# Substitutions in a nanobody against a bacterial DUF952 domain-containing protein

Target, a bacterial DUF952 domain-containing protein: MLIYKIFRDDEWRAFEAAGETDGAPVDLADGYIHFSTAAQATETAAKHFAGAEGLWLLAFEADQMGDALKWEPSRGGALFPHLYRRLTLSEMLWAKPLPLVEGTHRFPQEMV

Starting nanobody (numbered sequentially, not by an antibody scheme): QVQLVESGGGSAQPGGSLRLSCAVSGSLSGRYVLGWFRQAPGKQRELVARIARKNGRINYADSVKGRFTISRDNGWNTVYLQSNSLKPEDSAVYYCNVLLVDLEYYDAYDYWGQGTQVTVSS

Predicted structure:
């Protein structure tokens, strides 16, 4: 099952350069790395990244992340994937720009 | 407005210990991270340790793991760094940091203390 991370450009560039990350500021504050399913990613962008440019969408295979990946209830009771460890670049399937087009982020067709 | 005041810096011999403290004052609510960074002359500021407010999860820089311990008081008004087995490479100005995260838009704001010097003799 694929899961997705939205990074700002500077967060993506730091991850690419270091080969690893503890996450974006919100992940650092919460103590785990937030991910979204394909069904959740659109709402995440609209709610928390409204109007933001320079975003990147990163794809990962949840089944290859091991026991550190927890599916936990968030507000509204839905389960969201949370990673309780450092994320490594070698785990990434792909990274693509997430452009803002007419006020809405356009997700790549590869997002399943 | 958040203010940070470090103390406890000074000189140590190799293998020695220092305990750094940071008094955190002002209005803190929502999501934030308390942390310690350091900067040696001619180098970029680097993470030493951080602790997440939400669940207490701690991250250490690899260079200090097993030697340094970050902690805080029950009220989250003071963050500490217990620095053991000190090496000359640990010499730097140490900065207390708060990373405050906006709940709605995930924007982040750093607040920094003035820094405290740690000097480990070679």

Every structure and every effect on binding described here was a computational prediction, not a measurement.

## Val33 to Ile

With Val33 changed to Ile in CDR1, predicted binding was much weaker than for the starting nanobody, which remained the working design. Both side chains lay against the target's helical Leu28 and Ala29. Although backbone hydrogen bonds formed elsewhere, the binder's Lys54 lost its own to target Ala29, and Arg31 left target Val26. The extra carbon may have crowded a close fit.

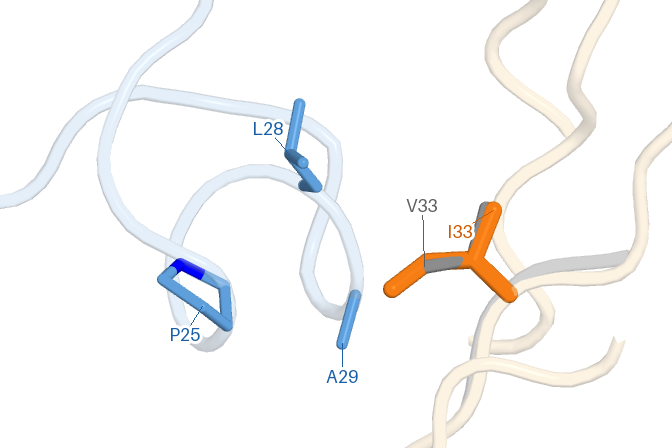
Val33 to Ile beside target Pro25, Leu28 and Ala29, with the old side chain gray, the new one orange and target residues blue. In every panel, a dashed line is a polar contact in that particular model; the discussion ignores those that don't recur across predictions.

## Arg50 to Met and Asp107 to Met

Replacing Arg50 in CDR2 and Asp107 in CDR3 with Met was predicted to impair binding, and the pair was dropped. Met50 still touched target Leu28 but could not keep the salt bridge to Asp22. Met107 only grazed target Arg8, formerly a salt bridge partner. Lost charge pairing was a plausible cause, though the two substitutions were not separated.

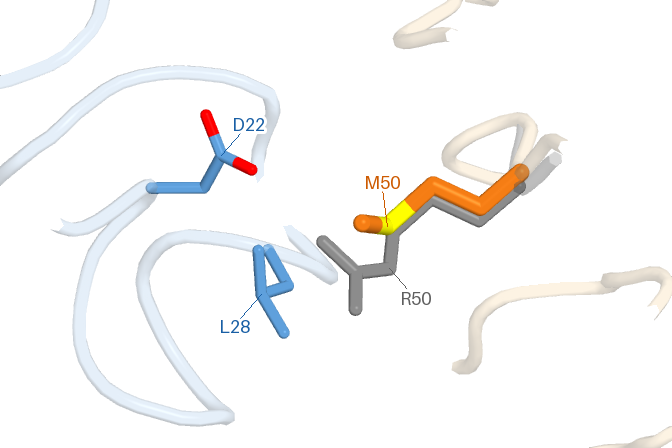
Arg50 to Met, with target Asp22 and Leu28.

## Tyr32 to Phe

Changing the binder's Tyr32 to Phe left predicted binding about the same, and Tyr stayed. Either ring in this CDR1 position made only glancing contact with target Ala29, so the hydroxyl appeared dispensable.

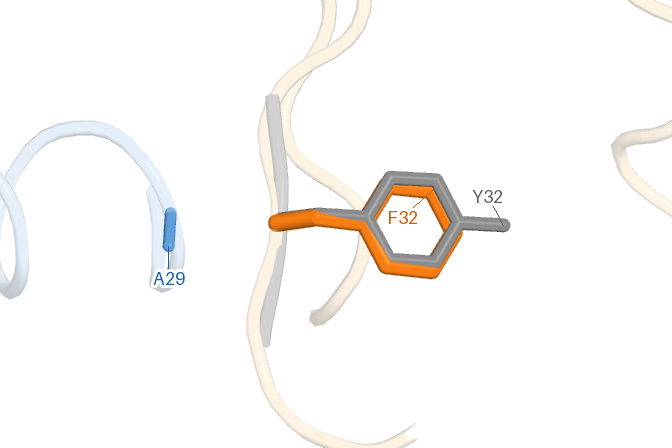
Binder Tyr32 to Phe, near target Ala29.

## Tyr105 to Phe

The CDR3 variant Tyr105 to Phe scored level with the working design and was not adopted. This position hydrogen-bonded to target Arg8 through its backbone, which Phe did equally well.

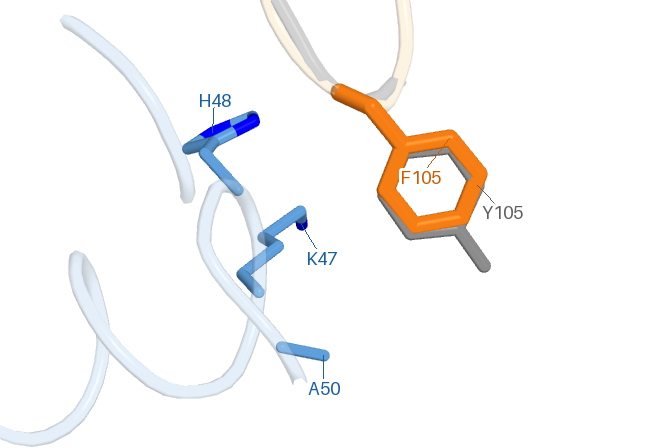
Tyr105 to Phe, with target Lys47, His48 and Ala50.

## Tyr32 to Lys and Arg50 to Ser

Binder Tyr32 to Lys, together with Arg50 to Ser, was strongly disfavored by the calculation and discarded. Lys32 remained marginal to the interface, while the short Ser50 reached neither Asp22 nor Leu28 of the target. The binder's Ala52 and Lys54 also lost their contacts with target Ala29. Shortening position 50 may have loosened CDR2, but Lys32 could have contributed.

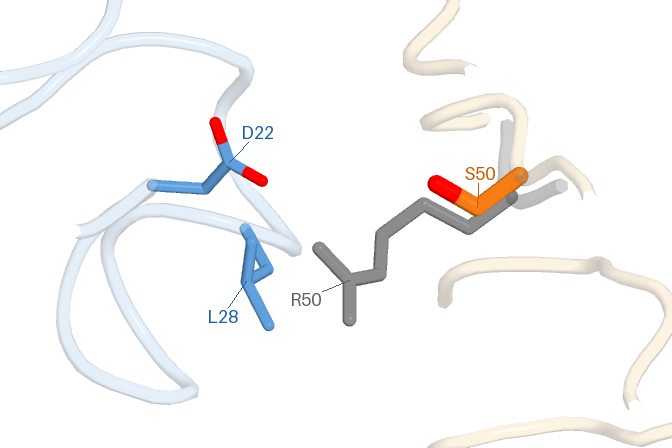
Arg50 to Ser, with target Asp22 and Leu28.

## Arg57 to His and Val101 to Asp

The predicted effect of Arg57 to His in CDR2 with Val101 to Asp in CDR3 was strongly negative, so neither was kept. His57 retained target Gly31 but gave up the packing and hydrogen bond that Arg had made with Tyr84. Asp101 moved from the target's Pro25 and Val26 to Ala29. A carboxylate suits that nonpolar patch poorly, a possible cause that this pair could not isolate.

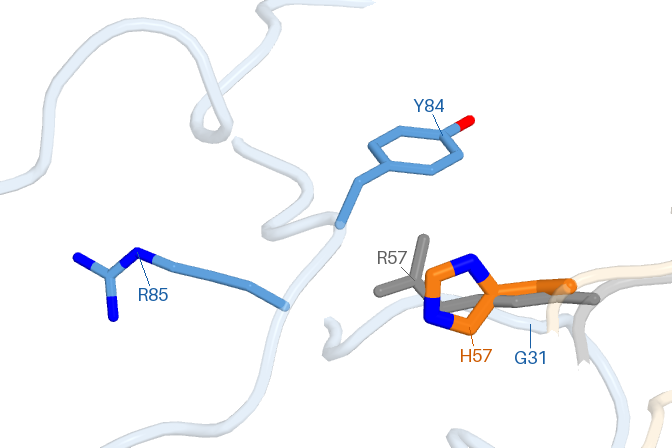
Arg57 to His, with target Gly31, Tyr84 and Arg85.

## Tyr106 to Arg

Tyr106 to Arg in CDR3 made no appreciable difference to predicted binding and was not retained. Tyr had rested against target Val26, His48 and Phe49. Arg kept only His48 and brought its positive charge near target Arg8, while the binder's Glu104 and Tyr105 lost their backbone hydrogen bonds. The contacts did not explain why this cost so little.

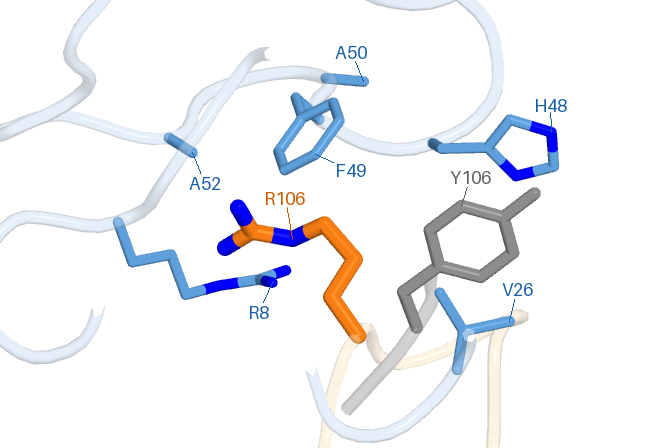
Tyr106 to Arg, with target Arg8, Val26, His48 and Phe49.

## Arg31 to Tyr

Predicted binding was weaker with Arg31 changed to Tyr in CDR1, so Arg remained. It had stretched across target Val26, Ala29 and Asp30, forming a salt bridge with Asp30. Tyr offered a neutral hydrogen bond instead and missed Val26, while the binder's Lys54 lost its hydrogen bonds to target Ala29 and Tyr32. A flexible cation seemed the better match for this acidic spot.

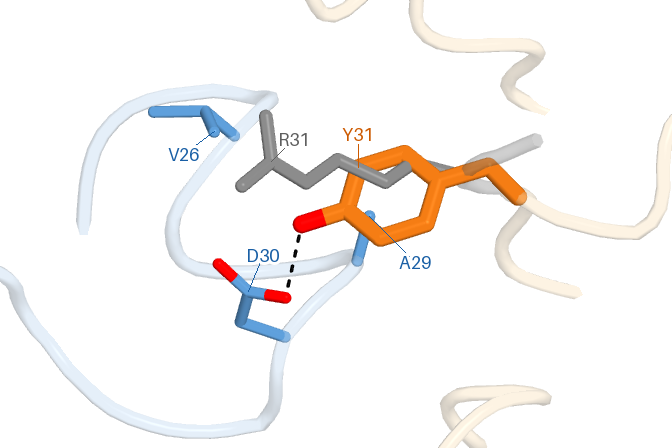
Arg31 to Tyr, with target Val26, Ala29 and Asp30.

## Arg57 to Leu

Arg57 to Leu was essentially neutral in the calculation, and the working design was unchanged. Leu touched target Gly31 but made no contact with Tyr84, suggesting that Tyr84 mattered little. This cast more suspicion on Asp101 in the earlier pair, although His57 was never examined alone.

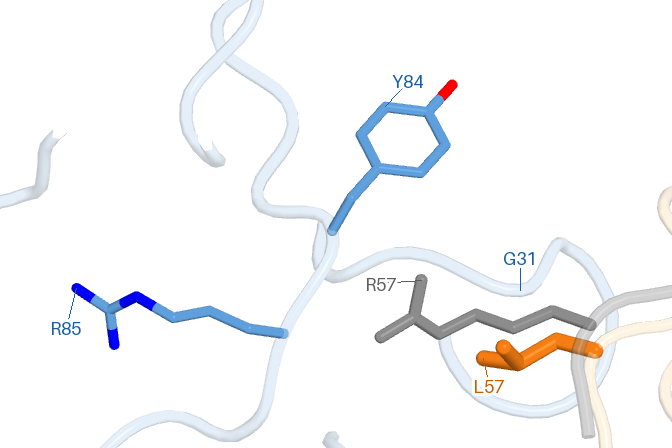
Arg57 to Leu, with target Gly31, Tyr84 and Arg85.

## Arg50 to Lys

Arg50 to Lys scored below the working design and was set aside. Lys preserved the salt bridge to target Asp22 but no longer lay against Leu28. Since Met had kept only the Leu28 contact and Ser neither, the position probably needed both charge and packing, which the broad guanidinium group of Arg could supply.

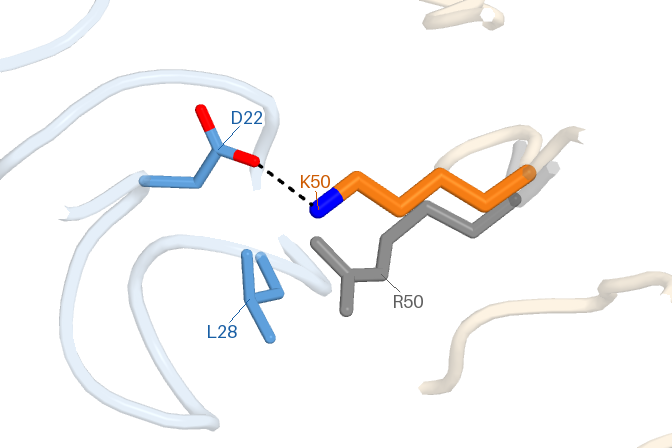
Arg50 to Lys, with target Asp22 and Leu28.

## Lys54 to Tyr

The calculation disfavored Lys54 to Tyr in CDR2, and Lys was kept. Tyr still contacted target Asp30, but the backbone hydrogen bond to Ala29 and the hydrogen bond to the target's Tyr32 disappeared. The binder's Arg31 and Ala52 also lost packing, as though the ring had disturbed the seating of both loops.

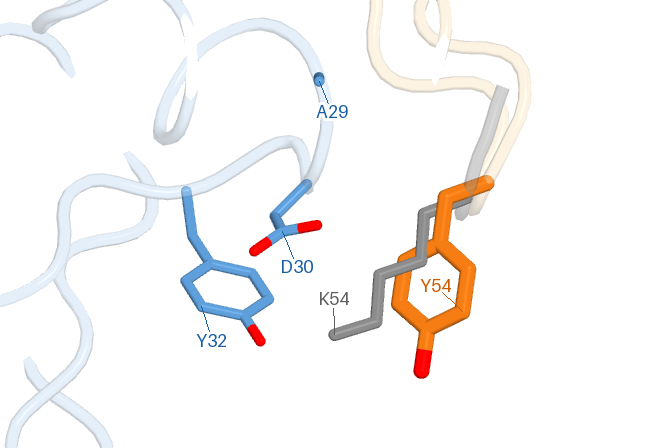
Lys54 to Tyr, with target Ala29, Asp30 and Tyr32.

## Tyr32 to Ile and Ala52 to Leu

Combining binder Tyr32 to Ile with Ala52 to Leu in CDR2 was predicted to impair binding severely, and both were discarded. Ile32 had no lasting target contact, while Leu52 met target Ala29 as Ala had. Nearby, the binder's Val33 left target Leu28, and Lys54 and Asn55 lost hydrogen bonds to the target backbone. Leu may have wedged the surfaces apart, though an effect of Ile32 was not excluded.

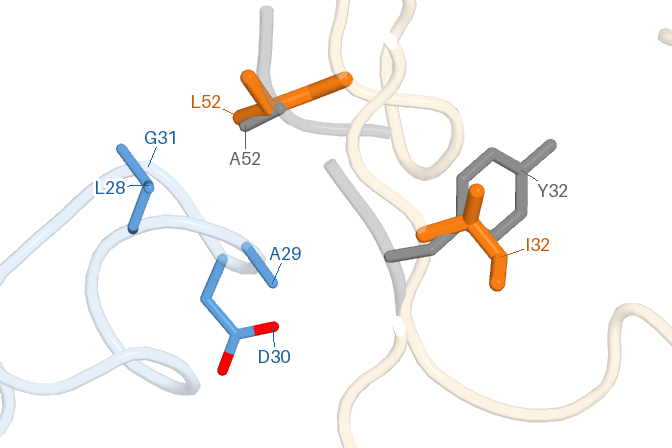
Ala52 to Leu and binder Tyr32 to Ile, with target Leu28, Ala29, Asp30 and Gly31.

## Tyr106 to Trp

Tyr106 to Trp was predicted to improve binding, and this variant became the working design. Trp kept the contacts with target Val26, His48 and Phe49 and added a hydrogen bond to His48. The larger indole probably fitted this partly aromatic surface more fully.

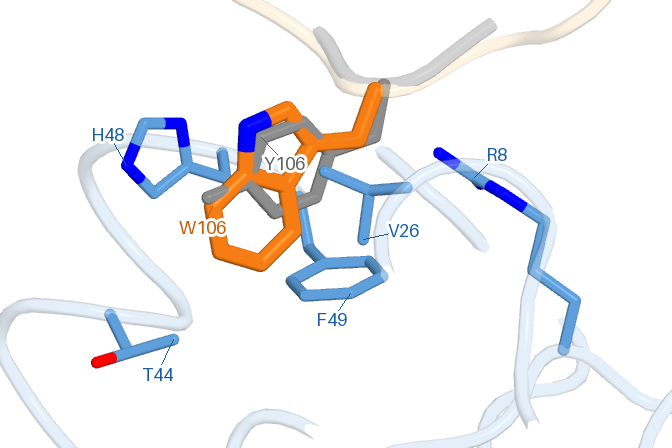
Tyr106 to Trp, with target Arg8, Val26, Thr44, His48 and Phe49.

## Arg53 to Gly and Tyr105 to Asn

Arg53 to Gly in CDR2, paired with Tyr105 to Asn, scored above the Trp106 design, and both were carried forward. Arg53 had only brushed target Ala29, whereas Gly formed a backbone hydrogen bond with it, although the binder's Ala52 lost contact there. Asn105 maintained the backbone bond to target Arg8. A more pliable CDR2 turn may have helped, but the gain belonged to the pair.

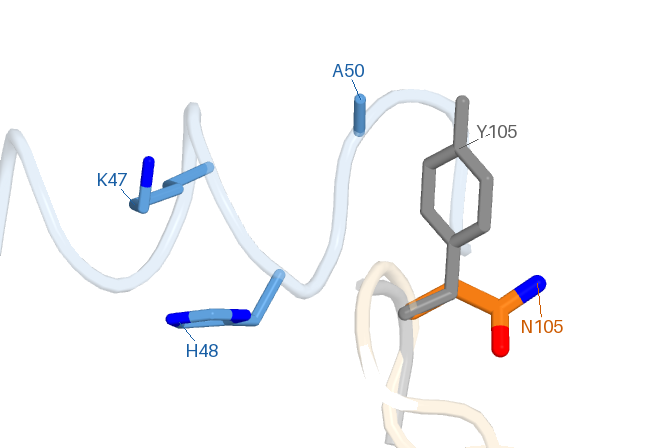
Tyr105 to Asn, with target Lys47, His48 and Ala50.

## Asn105 to Tyr and Trp106 to Tyr

Returning Asn105 and Trp106 to Tyr had a negative predicted effect, so the working design stood. Position 105 kept its backbone bond to target Arg8. Tyr106 hydrogen-bonded to target His48 here too, but missed Thr44, which Trp reached in the working design. This hinted that Trp's advantage lay in its size more than its hydrogen bond, though position 105 had also changed.

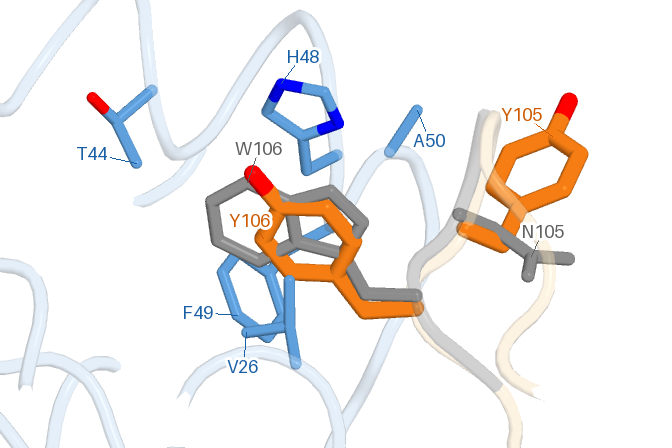
Trp106 to Tyr and Asn105 to Tyr, with target Val26, Thr44, His48 and Phe49.

## Gly53 to Ser

Predicted binding hardly moved with Gly53 changed to Ser, and Gly stayed. Ser made the same backbone hydrogen bond to target Ala29, with packing gained and lost elsewhere. The turn apparently did not require glycine's special flexibility.

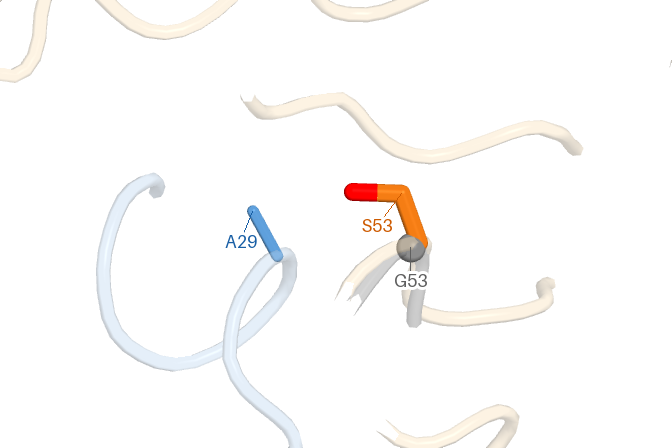
Gly53 to Ser, beside target Ala29.

## Asn55 to Met

Asn55 to Met in CDR2 scored far below the working design and was dropped. Asn had hydrogen-bonded to the backbone of target Asp30 and nestled against Gly31, where the helix gives way to a loop. Met, with no side-chain donor, only skimmed this region, and the binder's Lys54 lost its contacts with target Ala29 and Asp30. The small amide probably helped anchor the turn.

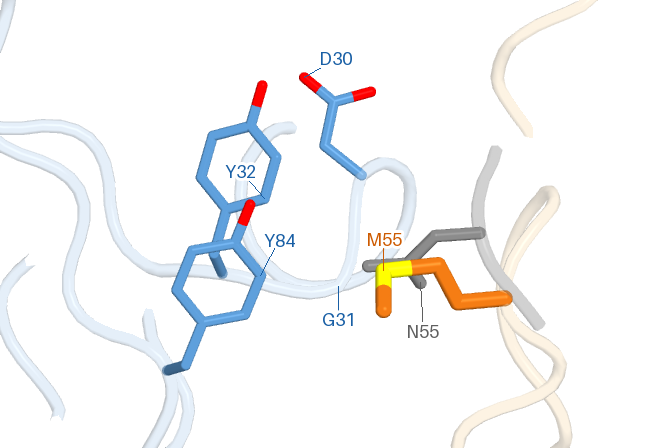
Asn55 to Met, with target Asp30, Gly31, Tyr32 and Tyr84.

## Asp107 to Asn

The calculation showed no real preference when Asp107 was changed to Asn, and Asp was retained. A hydrogen bond replaced the salt bridge to target Arg8, and the binder's Asn55 gained a bond to the backbone of target Gly31. A neutral polar partner for Arg8 seemed sufficient.

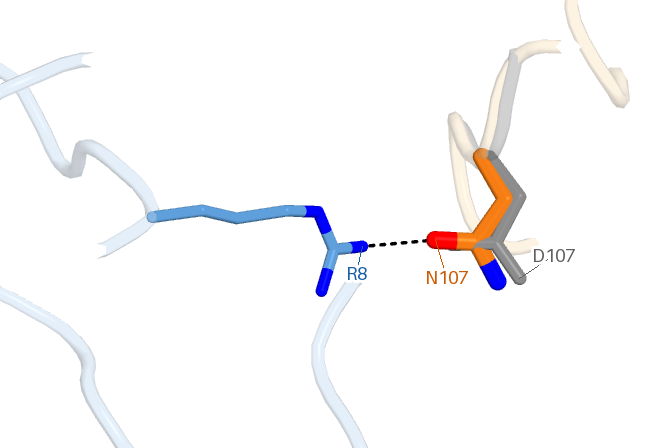
Asp107 to Asn, with target Arg8.

## Asn55 to Arg

Asn55 to Arg gave weaker predicted binding and was not adopted. Arg kept the hydrogen bond to the backbone of target Asp30 but shifted from Gly31 to the target's Tyr32. The binder's Gly53 and Lys54 both lost their backbone bonds to target Ala29. Considered alongside Met55, this suggested that the site needed a compact side chain as well as a donor.

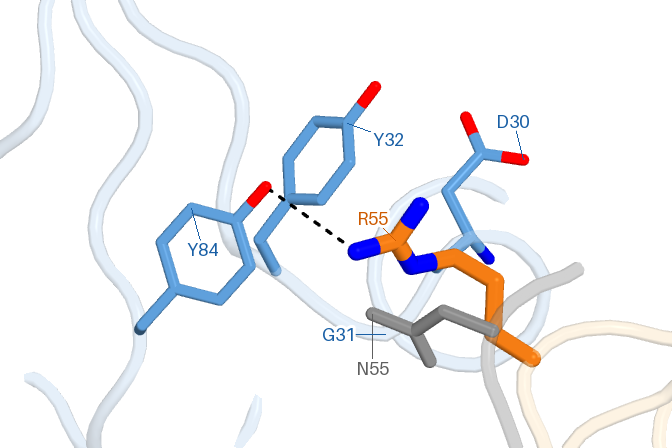
Asn55 to Arg, with target Asp30, Gly31, Tyr32 and Tyr84.

## The final design and what the predictions favored

The best design carried Arg53 to Gly, Tyr105 to Asn and Tyr106 to Trp. Its predicted binding was stronger than that of the starting nanobody, and its interface was modelled with confidence.

Final sequence: QVQLVESGGGSAQPGGSLRLSCAVSGSLSGRYVLGWFRQAPGKQRELVARIAGKNGRINYADSVKGRFTISRDNGWNTVYLQSNSLKPEDSAVYYCNVLLVDLENWDAYDYWGQGTQVTVSS

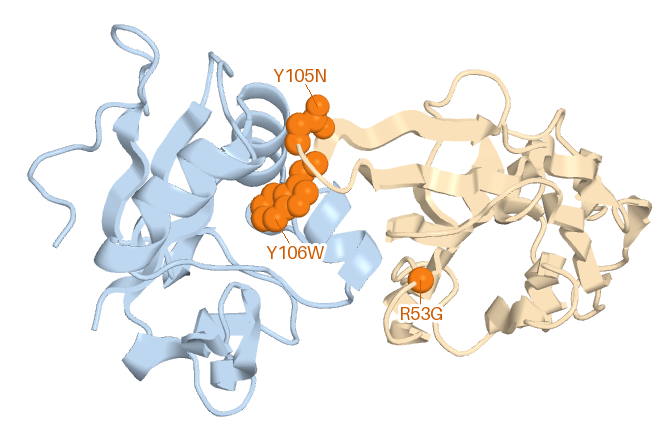
The final complex, with the target pale blue, the binder pale orange and side chains that differ from the start as orange spheres.

The predictions favored a close fit around the target's Pro25 to Gly31 stretch. On the binder, this meant Arg31 paired with target Asp30, Arg50 spanning Asp22 and Leu28, and Val33 against Leu28 and Ala29. In the CDR2 turn, Gly or Ser at 53, Lys54 and the compact Asn55 supported hydrogen bonds to the target backbone.

In CDR3, the calculation preferred Trp106 against target Val26, Thr44, His48 and Phe49, with Asp or Asn at 107 facing Arg8. The binder's Leu99, Val101 and Ala108 provided nonpolar cover for target Pro25. Position 105 bonded through its backbone and accepted different side chains, while position 57 tolerated Leu and position 32 Phe.

The predictions argued against extra bulk at binder position 33, aromatic replacements at 31 or 54, long side chains at 55 and exchanging Arg50 even for Lys. Bulk at 52 and negative charge at 101 also looked unfavorable, though each was seen only alongside another substitution.